Engineer: A tryptophan sits on a helix at this site, among charged side chains. The target is the asymmetrical bis(5'-nucleosyl)-tetraphosphatase of an unclassified Candidatus Peregrinibacteria bacterium: MSLILKTIGAILYRIENNQILYLLLQYPDKAWGFPKGIQDTGETFEQTAKREIWEETGIKKLELDTNHKFEFDYFCFYDGIKHHKFATLFLAKTEDKKVKISHEHLNFEWLNFEDALQKLTYDNNKRILKQAQEIIDKEKLGQ

The starting antibody Fv, numbered sequentially along each chain, is: VH: EVQLVESGGGLVQPGGSLRLSCAASGFTIERFRISWVRQAPGKGLEWVASIRLFTELIDYADSVKGRFTISADTSKNTAYLQMNSLRAEDTAVYYCARMRTKDSKEYLWGQGTLVTVSS VL: DIQMTQSPSSLSASVGDRVTITCRASQDVDVRLAWYQQKPGKAPKLLIYSVALLYSGVPSRFSGSGSGTDFTLTISSLQPEDFATYYCQQSQFLPLTFGQGTKVEIK

Here is the predicted structure of the unmutated complex.
């Protein structure tokens, strides 16, 4: 039996010493990816993204870029059940570096682009990270 | 210990008011959808209201809109249901329930508190 | 509002019987369908969430199936502790709604 689930989250980044650092989480299956989770009934996608980032990382204060969405799907197993997940990620900037991961996750890291690209488990995440880097670089130049 | 404890039920006249409390321990209410569900004597379950503090989502059943107000106080880790303009059909056991759709394993119900609306 | 209609409203069964309870939603509720068990004087107890996933500690004789608008709770071999009232609940749309309940009684 398989479940079809929608997940919403963000490519969360901060800038430290002119370096872009991305937040990656390690999931129970040991895969590394971006913070995301299931939409609560009545939420917009934006509300879900902010809530899931807060619940998974403890970060409340962020700037969500609703003009850039990254979508992909994947399969995973949880409690012996196959899940088909459709993910929507926003680009999100924070000034906060302190992370309190939920007990559902194994670890976290703030990583520059090159290290994040190597750490990410799945090709879809690597592809969207490259796109996110380009967008952030453009915005930095326009500042 | 993770629990929800309802209080504030009792006997009230039609048109009266009553405030129910749902005190949470062992977890932070801001992380969950907190709902009130009622059950009239010998009847089924009826969802009444929910609050999701972080996203500021508050929702009511049509039968109570305009009369009931759900709220919460994070400093007391307690949710409330203010019930005004009470009617006989509001007579029920009122349950407080914790829901989290991200992890459905975290459903939790209180013991219930009886509200009786009669002359 | 999404109406949840359970069938039957009540049934009589013997220990060891296979029991099937159906729940029909007035609109597609995707996978946001749960089943609860309630015994007299007690709060409801979650049995099944997301159509078919067993809640922790629930015996494997309980199973859920269905999709969209039509859902089924099955008890493969009824036990003495299973005589109770069962409710389905949808959480896809607000207001959250329950079925009217199915009372399972001893024959």

Analyst: All the structures and binding effects here come from computation, and none is a measurement.

Engineer: What do heavy R31K, light A52V and light L96F do?

Analyst: Predicted affinity rises, and this becomes the working design. In CDR-H1, Lys31 stays against target Trp54 but loses arginine's hold on Glu55. In CDR-L2, Val52 extends alanine's contact with target Met1 to Leu3 and Ile81, while Phe96 in CDR-L3 reaches target Thr41, which leucine missed. Better nonpolar packing probably helps, though no edit is isolated.

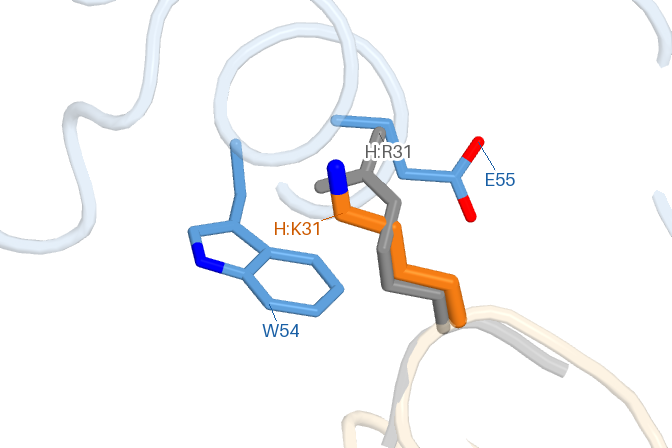
Heavy R31K beside target Trp54 and Glu55, with the old side chain gray, the new one orange and target residues blue. In every panel, a dashed line is a polar contact in that particular model; the text counts only contacts that most of the models share.

Engineer: And heavy T101P with light F93S and L94V?

Analyst: The prediction is about level, so the working design stays. In CDR-H3, Thr101 only grazes target Asp40 and Thr41, and proline makes no lasting contact. Light position 93 brushes Thr41 with either side chain, while the shorter Val94 lets go of it. New packing between heavy Thr55 and target Glu43 may offset the losses.

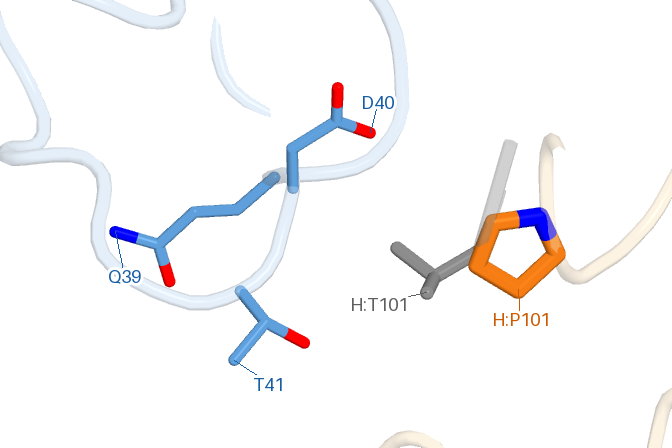
Heavy T101P near target Gln39, Asp40 and Thr41.

Engineer: How about heavy E30W, R33Q and K105I?

Analyst: This candidate scores far below the working design. In CDR-H1, Trp30 still lies against target Trp54 but cannot keep glutamate's salt bridge to Lys60. Neutral Gln33 loses arginine's bridge to target Asp40 and hydrogen bond to the Thr41 backbone. Heavy Arg52 also loses its bridges, to Asp40 and Glu55. Lost charge pairing is the likely cause, since Lys105 only skimmed target Tyr78.

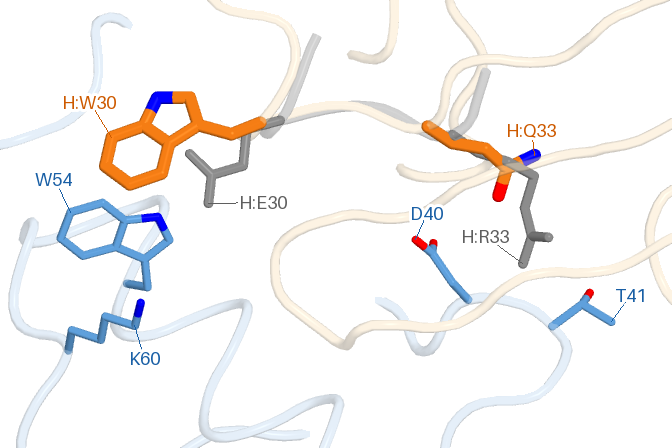
Heavy E30W and R33Q with target Asp40, Thr41, Trp54 and Lys60.

Engineer: What about heavy M99Y, T101P and S104Y, all in CDR-H3?

Analyst: The modelled interaction gets stronger, and all three are carried forward. Met99 and Ser104 had no steady partners, whereas Tyr99 brushes target Asp40 and Tyr104 rests on target Tyr78. Pro101 now settles against target Ile38 and Asp40. It made no such contacts in the earlier candidate, so its fit seems to depend on its neighbours.

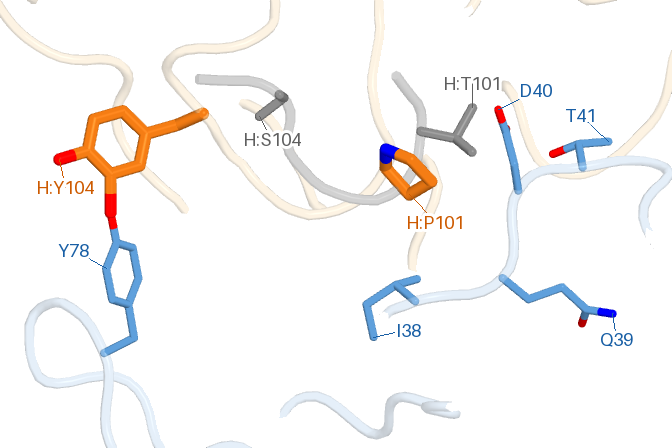
Heavy T101P and S104Y with target Ile38, Gln39, Asp40, Thr41 and Tyr78.

Engineer: What happens with heavy F54E, light V52W and light F96L?

Analyst: The candidate comes out far behind in the prediction, with no reliable placement on the target. Heavy Phe54, in CDR-H2, had nestled among target Lys50, Arg51, Trp54 and Lys60. Glutamate might seem suited to those positive charges, but it lacks a ring to lie against their long carbon chains. Light Trp52 may also be too bulky by target Met1 and Leu3, and Phe96 is gone from Thr41. Without a pose, these remain guesses.

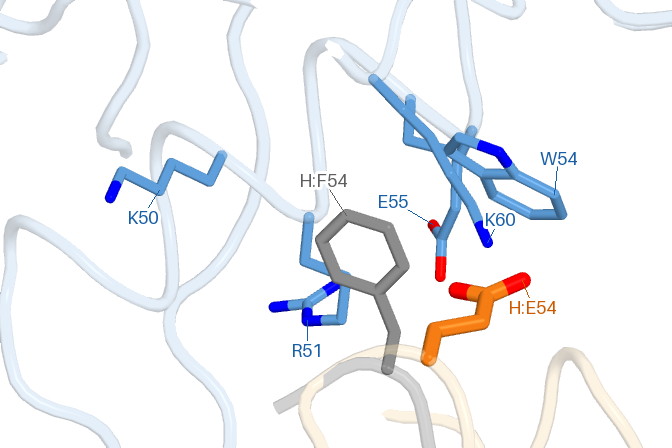
Heavy F54E with target Lys50, Arg51, Trp54, Glu55 and Lys60.

Engineer: And heavy L57I with K105N?

Analyst: It scores above the working design and replaces it. The edited residues' own contacts don't explain why: Ile57 in CDR-H2 touches target Gly42 and Glu43 as leucine did, and neither side chain at 105 engages. Nearby, however, heavy Asp103 leaves the like-charged target Glu104, packs against Tyr78 and His83, and bridges to Lys85. The benefit may come from CDR-H3 settling differently.

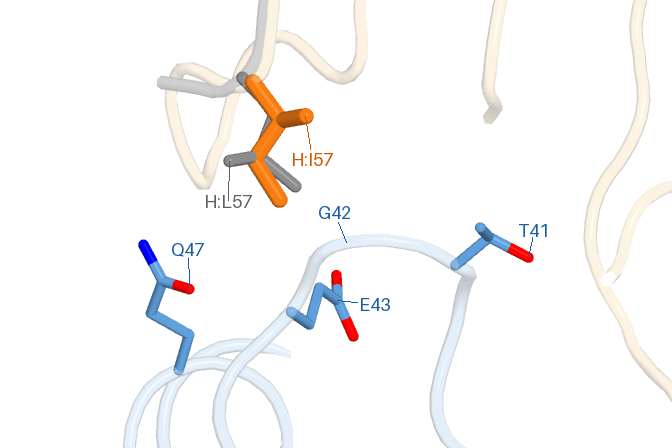
Heavy L57I near target Thr41, Gly42, Glu43 and Gln47.

Engineer: How do heavy P101L, Y104V and E106K fare?

Analyst: Predicted affinity falls sharply. Leu101 keeps target Ile38 but loses Asp40. Val104, lacking tyrosine's ring and hydroxyl, gives up packing on target Tyr78 and a hydrogen bond to Glu104. Lys106 removes a repulsion with Glu104, but heavy Asp103 returns to that glutamate and abandons Lys85. New salt bridges from heavy Lys102 apparently cannot compensate.

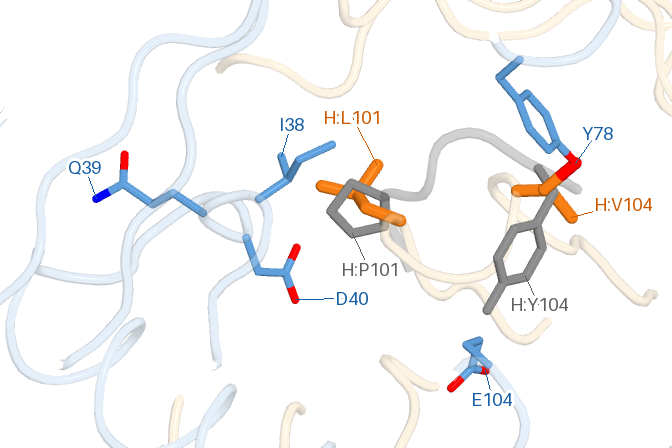
Heavy P101L and Y104V with target Ile38, Gln39, Asp40, Tyr78 and Glu104.

Engineer: What of heavy R52L and I57V with light F96G?

Analyst: The modelled interaction gets much weaker. Heavy Arg52, in CDR-H2, bridges target Asp40 and Glu55, despite lying close to the positive Arg51. Leucine touches Asp40 and Glu43 but offers them no charge. Val57 keeps isoleucine's partners, while light Gly96 has no side chain to cover target Thr41. The changes at 52 and 96 are the likelier costs.

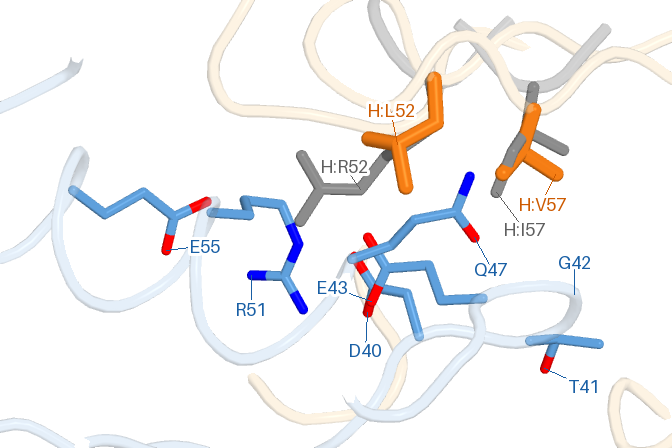
Heavy R52L and I57V with target Asp40, Thr41, Gly42, Glu43, Gln47, Arg51 and Glu55.

Engineer: And heavy E30I, K31H and P101T?

Analyst: This lands far behind in the prediction. Ile30 and His31 both keep target Trp54, but histidine misses Glu55, which Lys31 touches in the working design. Thr101 holds target Asp40 without Ile38, and heavy Arg100 loses its bridge to Glu55. Touching the tryptophan seems insufficient when the surrounding contacts slip.

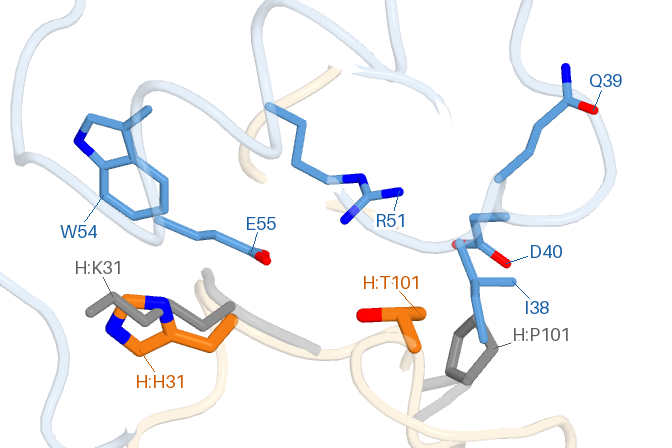
Heavy P101T and K31H with target Ile38, Gln39, Asp40, Arg51, Trp54 and Glu55.

Engineer: What do heavy E30G and K31N give?

Analyst: A large drop in predicted affinity. Gly30 hardly reaches target Trp54, and Asn31 keeps that contact but loses Glu55. Heavy Thr55 also loses its backbone hydrogen bond to target Gln47. With only CDR-H1 edited, this suggests the helix suits long, charged side chains there, though the two positions aren't separated.

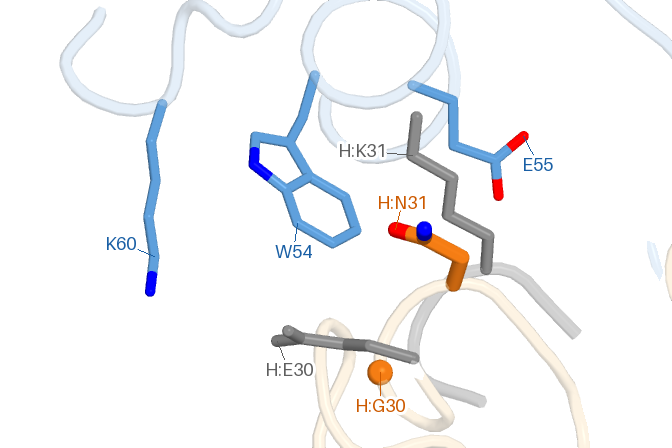
Heavy K31N and E30G beside target Trp54, Glu55 and Lys60.

Engineer: How about heavy P101K and light L53F?

Analyst: The pair scores far below the working design. Lys101 only skims target Ile38 and Asp40, where proline sat snugly. In CDR-L2, Phe53 keeps leucine's partners, target Leu3 and Ile81, and adds Tyr78, Asp79 and His83. But heavy Asp103 loses Tyr78 and His83, and heavy Tyr104 loses its hydrogen bond. The larger ring may compete with CDR-H3 for that surface.

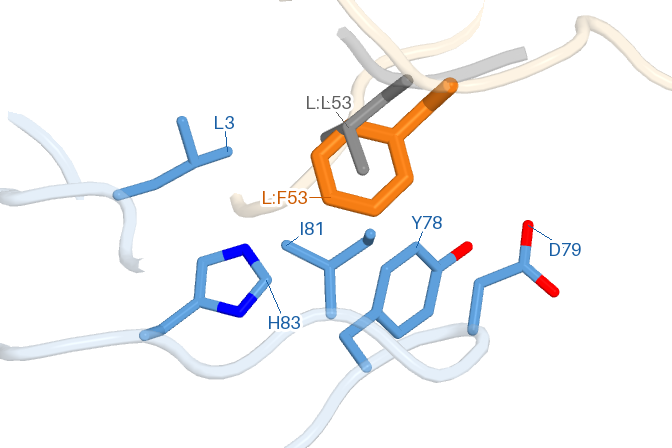
Light L53F with target Leu3, Tyr78, Asp79, Ile81 and His83.

Engineer: And heavy R52Q with light Y49M and F96S?

Analyst: The modelled interaction weakens greatly. Gln52 hydrogen-bonds to target Asp40 and Glu43, probably a poor exchange for arginine's salt bridges. Light Ser96 loses target Thr41, and framework Met49 loses tyrosine's faint touch on target Tyr78. Heavy Thr55 also comes off target Gln47.

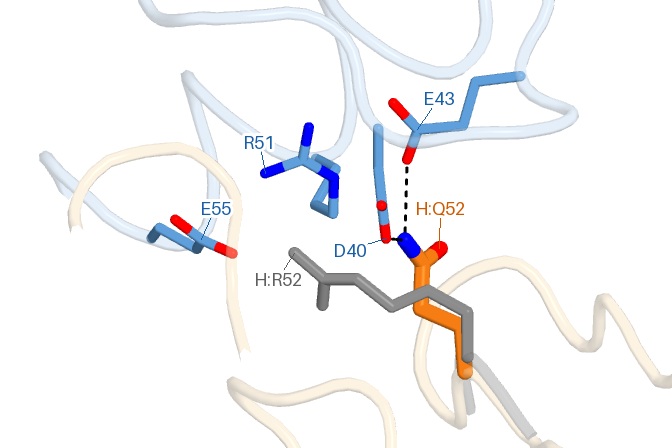
Heavy R52Q with target Asp40, Glu43, Arg51 and Glu55.

Engineer: What about heavy E106V and light S91H?

Analyst: Predicted affinity falls. Val106 removes the repulsion with target Glu104, but His91 in CDR-L3 loses the hydrogen bond that serine's backbone made to target Thr41. Contacts appear near the target's N-terminus, while heavy Arg100 loses Glu55 and heavy Asp103 loses Tyr78 and His83. The bulkier histidine may shift the pose.

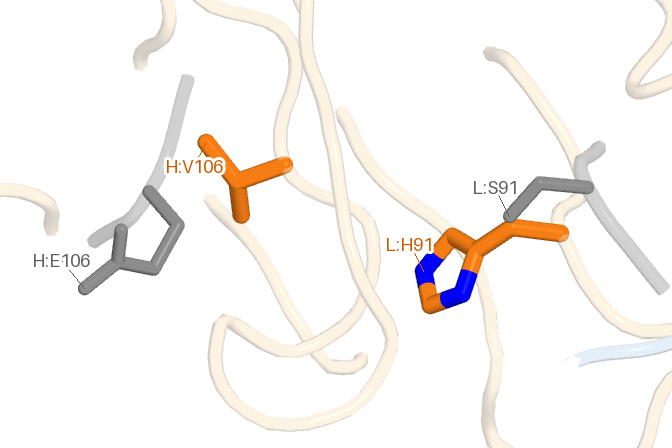
Heavy E106V and light S91H, with the old binder laid onto the new pose and no target residue near enough to draw.

Engineer: And heavy R52Y with light F96R?

Analyst: It comes out far behind in the prediction. Tyr52 still rests against target Arg51 and hydrogen-bonds to Glu55, but forms no salt bridge. Light Arg96 bridges target Asp40 instead, giving up Thr41. Moving the positive charge apparently fails to replace the original arrangement.

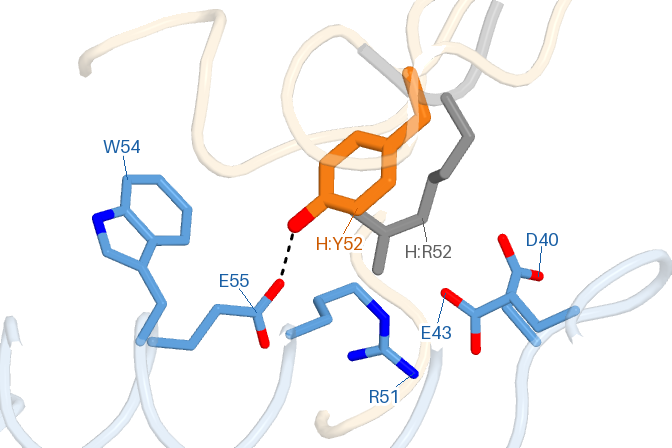
Heavy R52Y with target Asp40, Glu43, Arg51, Trp54 and Glu55.

Engineer: Which design is best overall?

Analyst: The one carrying heavy R31K, L57I, M99Y, T101P, S104Y and K105N, with light A52V and L96F. It scores far above the start, with a confidently predicted interface: VH: EVQLVESGGGLVQPGGSLRLSCAASGFTIEKFRISWVRQAPGKGLEWVASIRLFTEIIDYADSVKGRFTISADTSKNTAYLQMNSLRAEDTAVYYCARYRPKDYNEYLWGQGTLVTVSS VL: DIQMTQSPSSLSASVGDRVTITCRASQDVDVRLAWYQQKPGKAPKLLIYSVVLLYSGVPSRFSGSGSGTDFTLTISSLQPEDFATYYCQQSQFLPFTFGQGTKVEIK

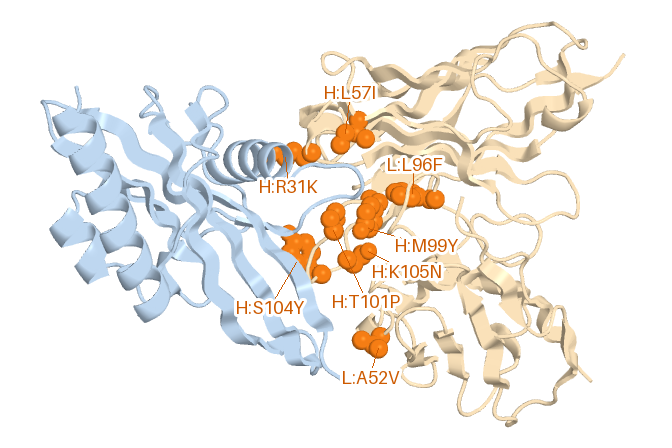
The whole final complex, with the target pale blue, the binder pale orange and side chains that differ from the start as orange spheres.

Engineer: So what does this target want?

Analyst: The predictions favor arginines at heavy 33, 52 and 100 for target Asp40 and Glu55. Around target Trp54, they favor the ring of heavy Phe54 and the long, charged heavy Glu30 and Lys31. In CDR-H3, they favor Pro101 against target Ile38, Tyr104 against Tyr78, and Asp103 paired with Lys85. On the light chain, they favor Ser91 and Phe96 at target Thr41, with modest nonpolar side chains at 52 and 53 for Leu3 and Ile81.

They disfavor neutralizing heavy 33 or 52, shortening heavy 30 and 31, and adding bulk that may displace CDR-H3. These preferences are inferred from grouped edits: every heavy Arg52 replacement, for instance, also removes light Phe96, so their separate contributions remain unknown.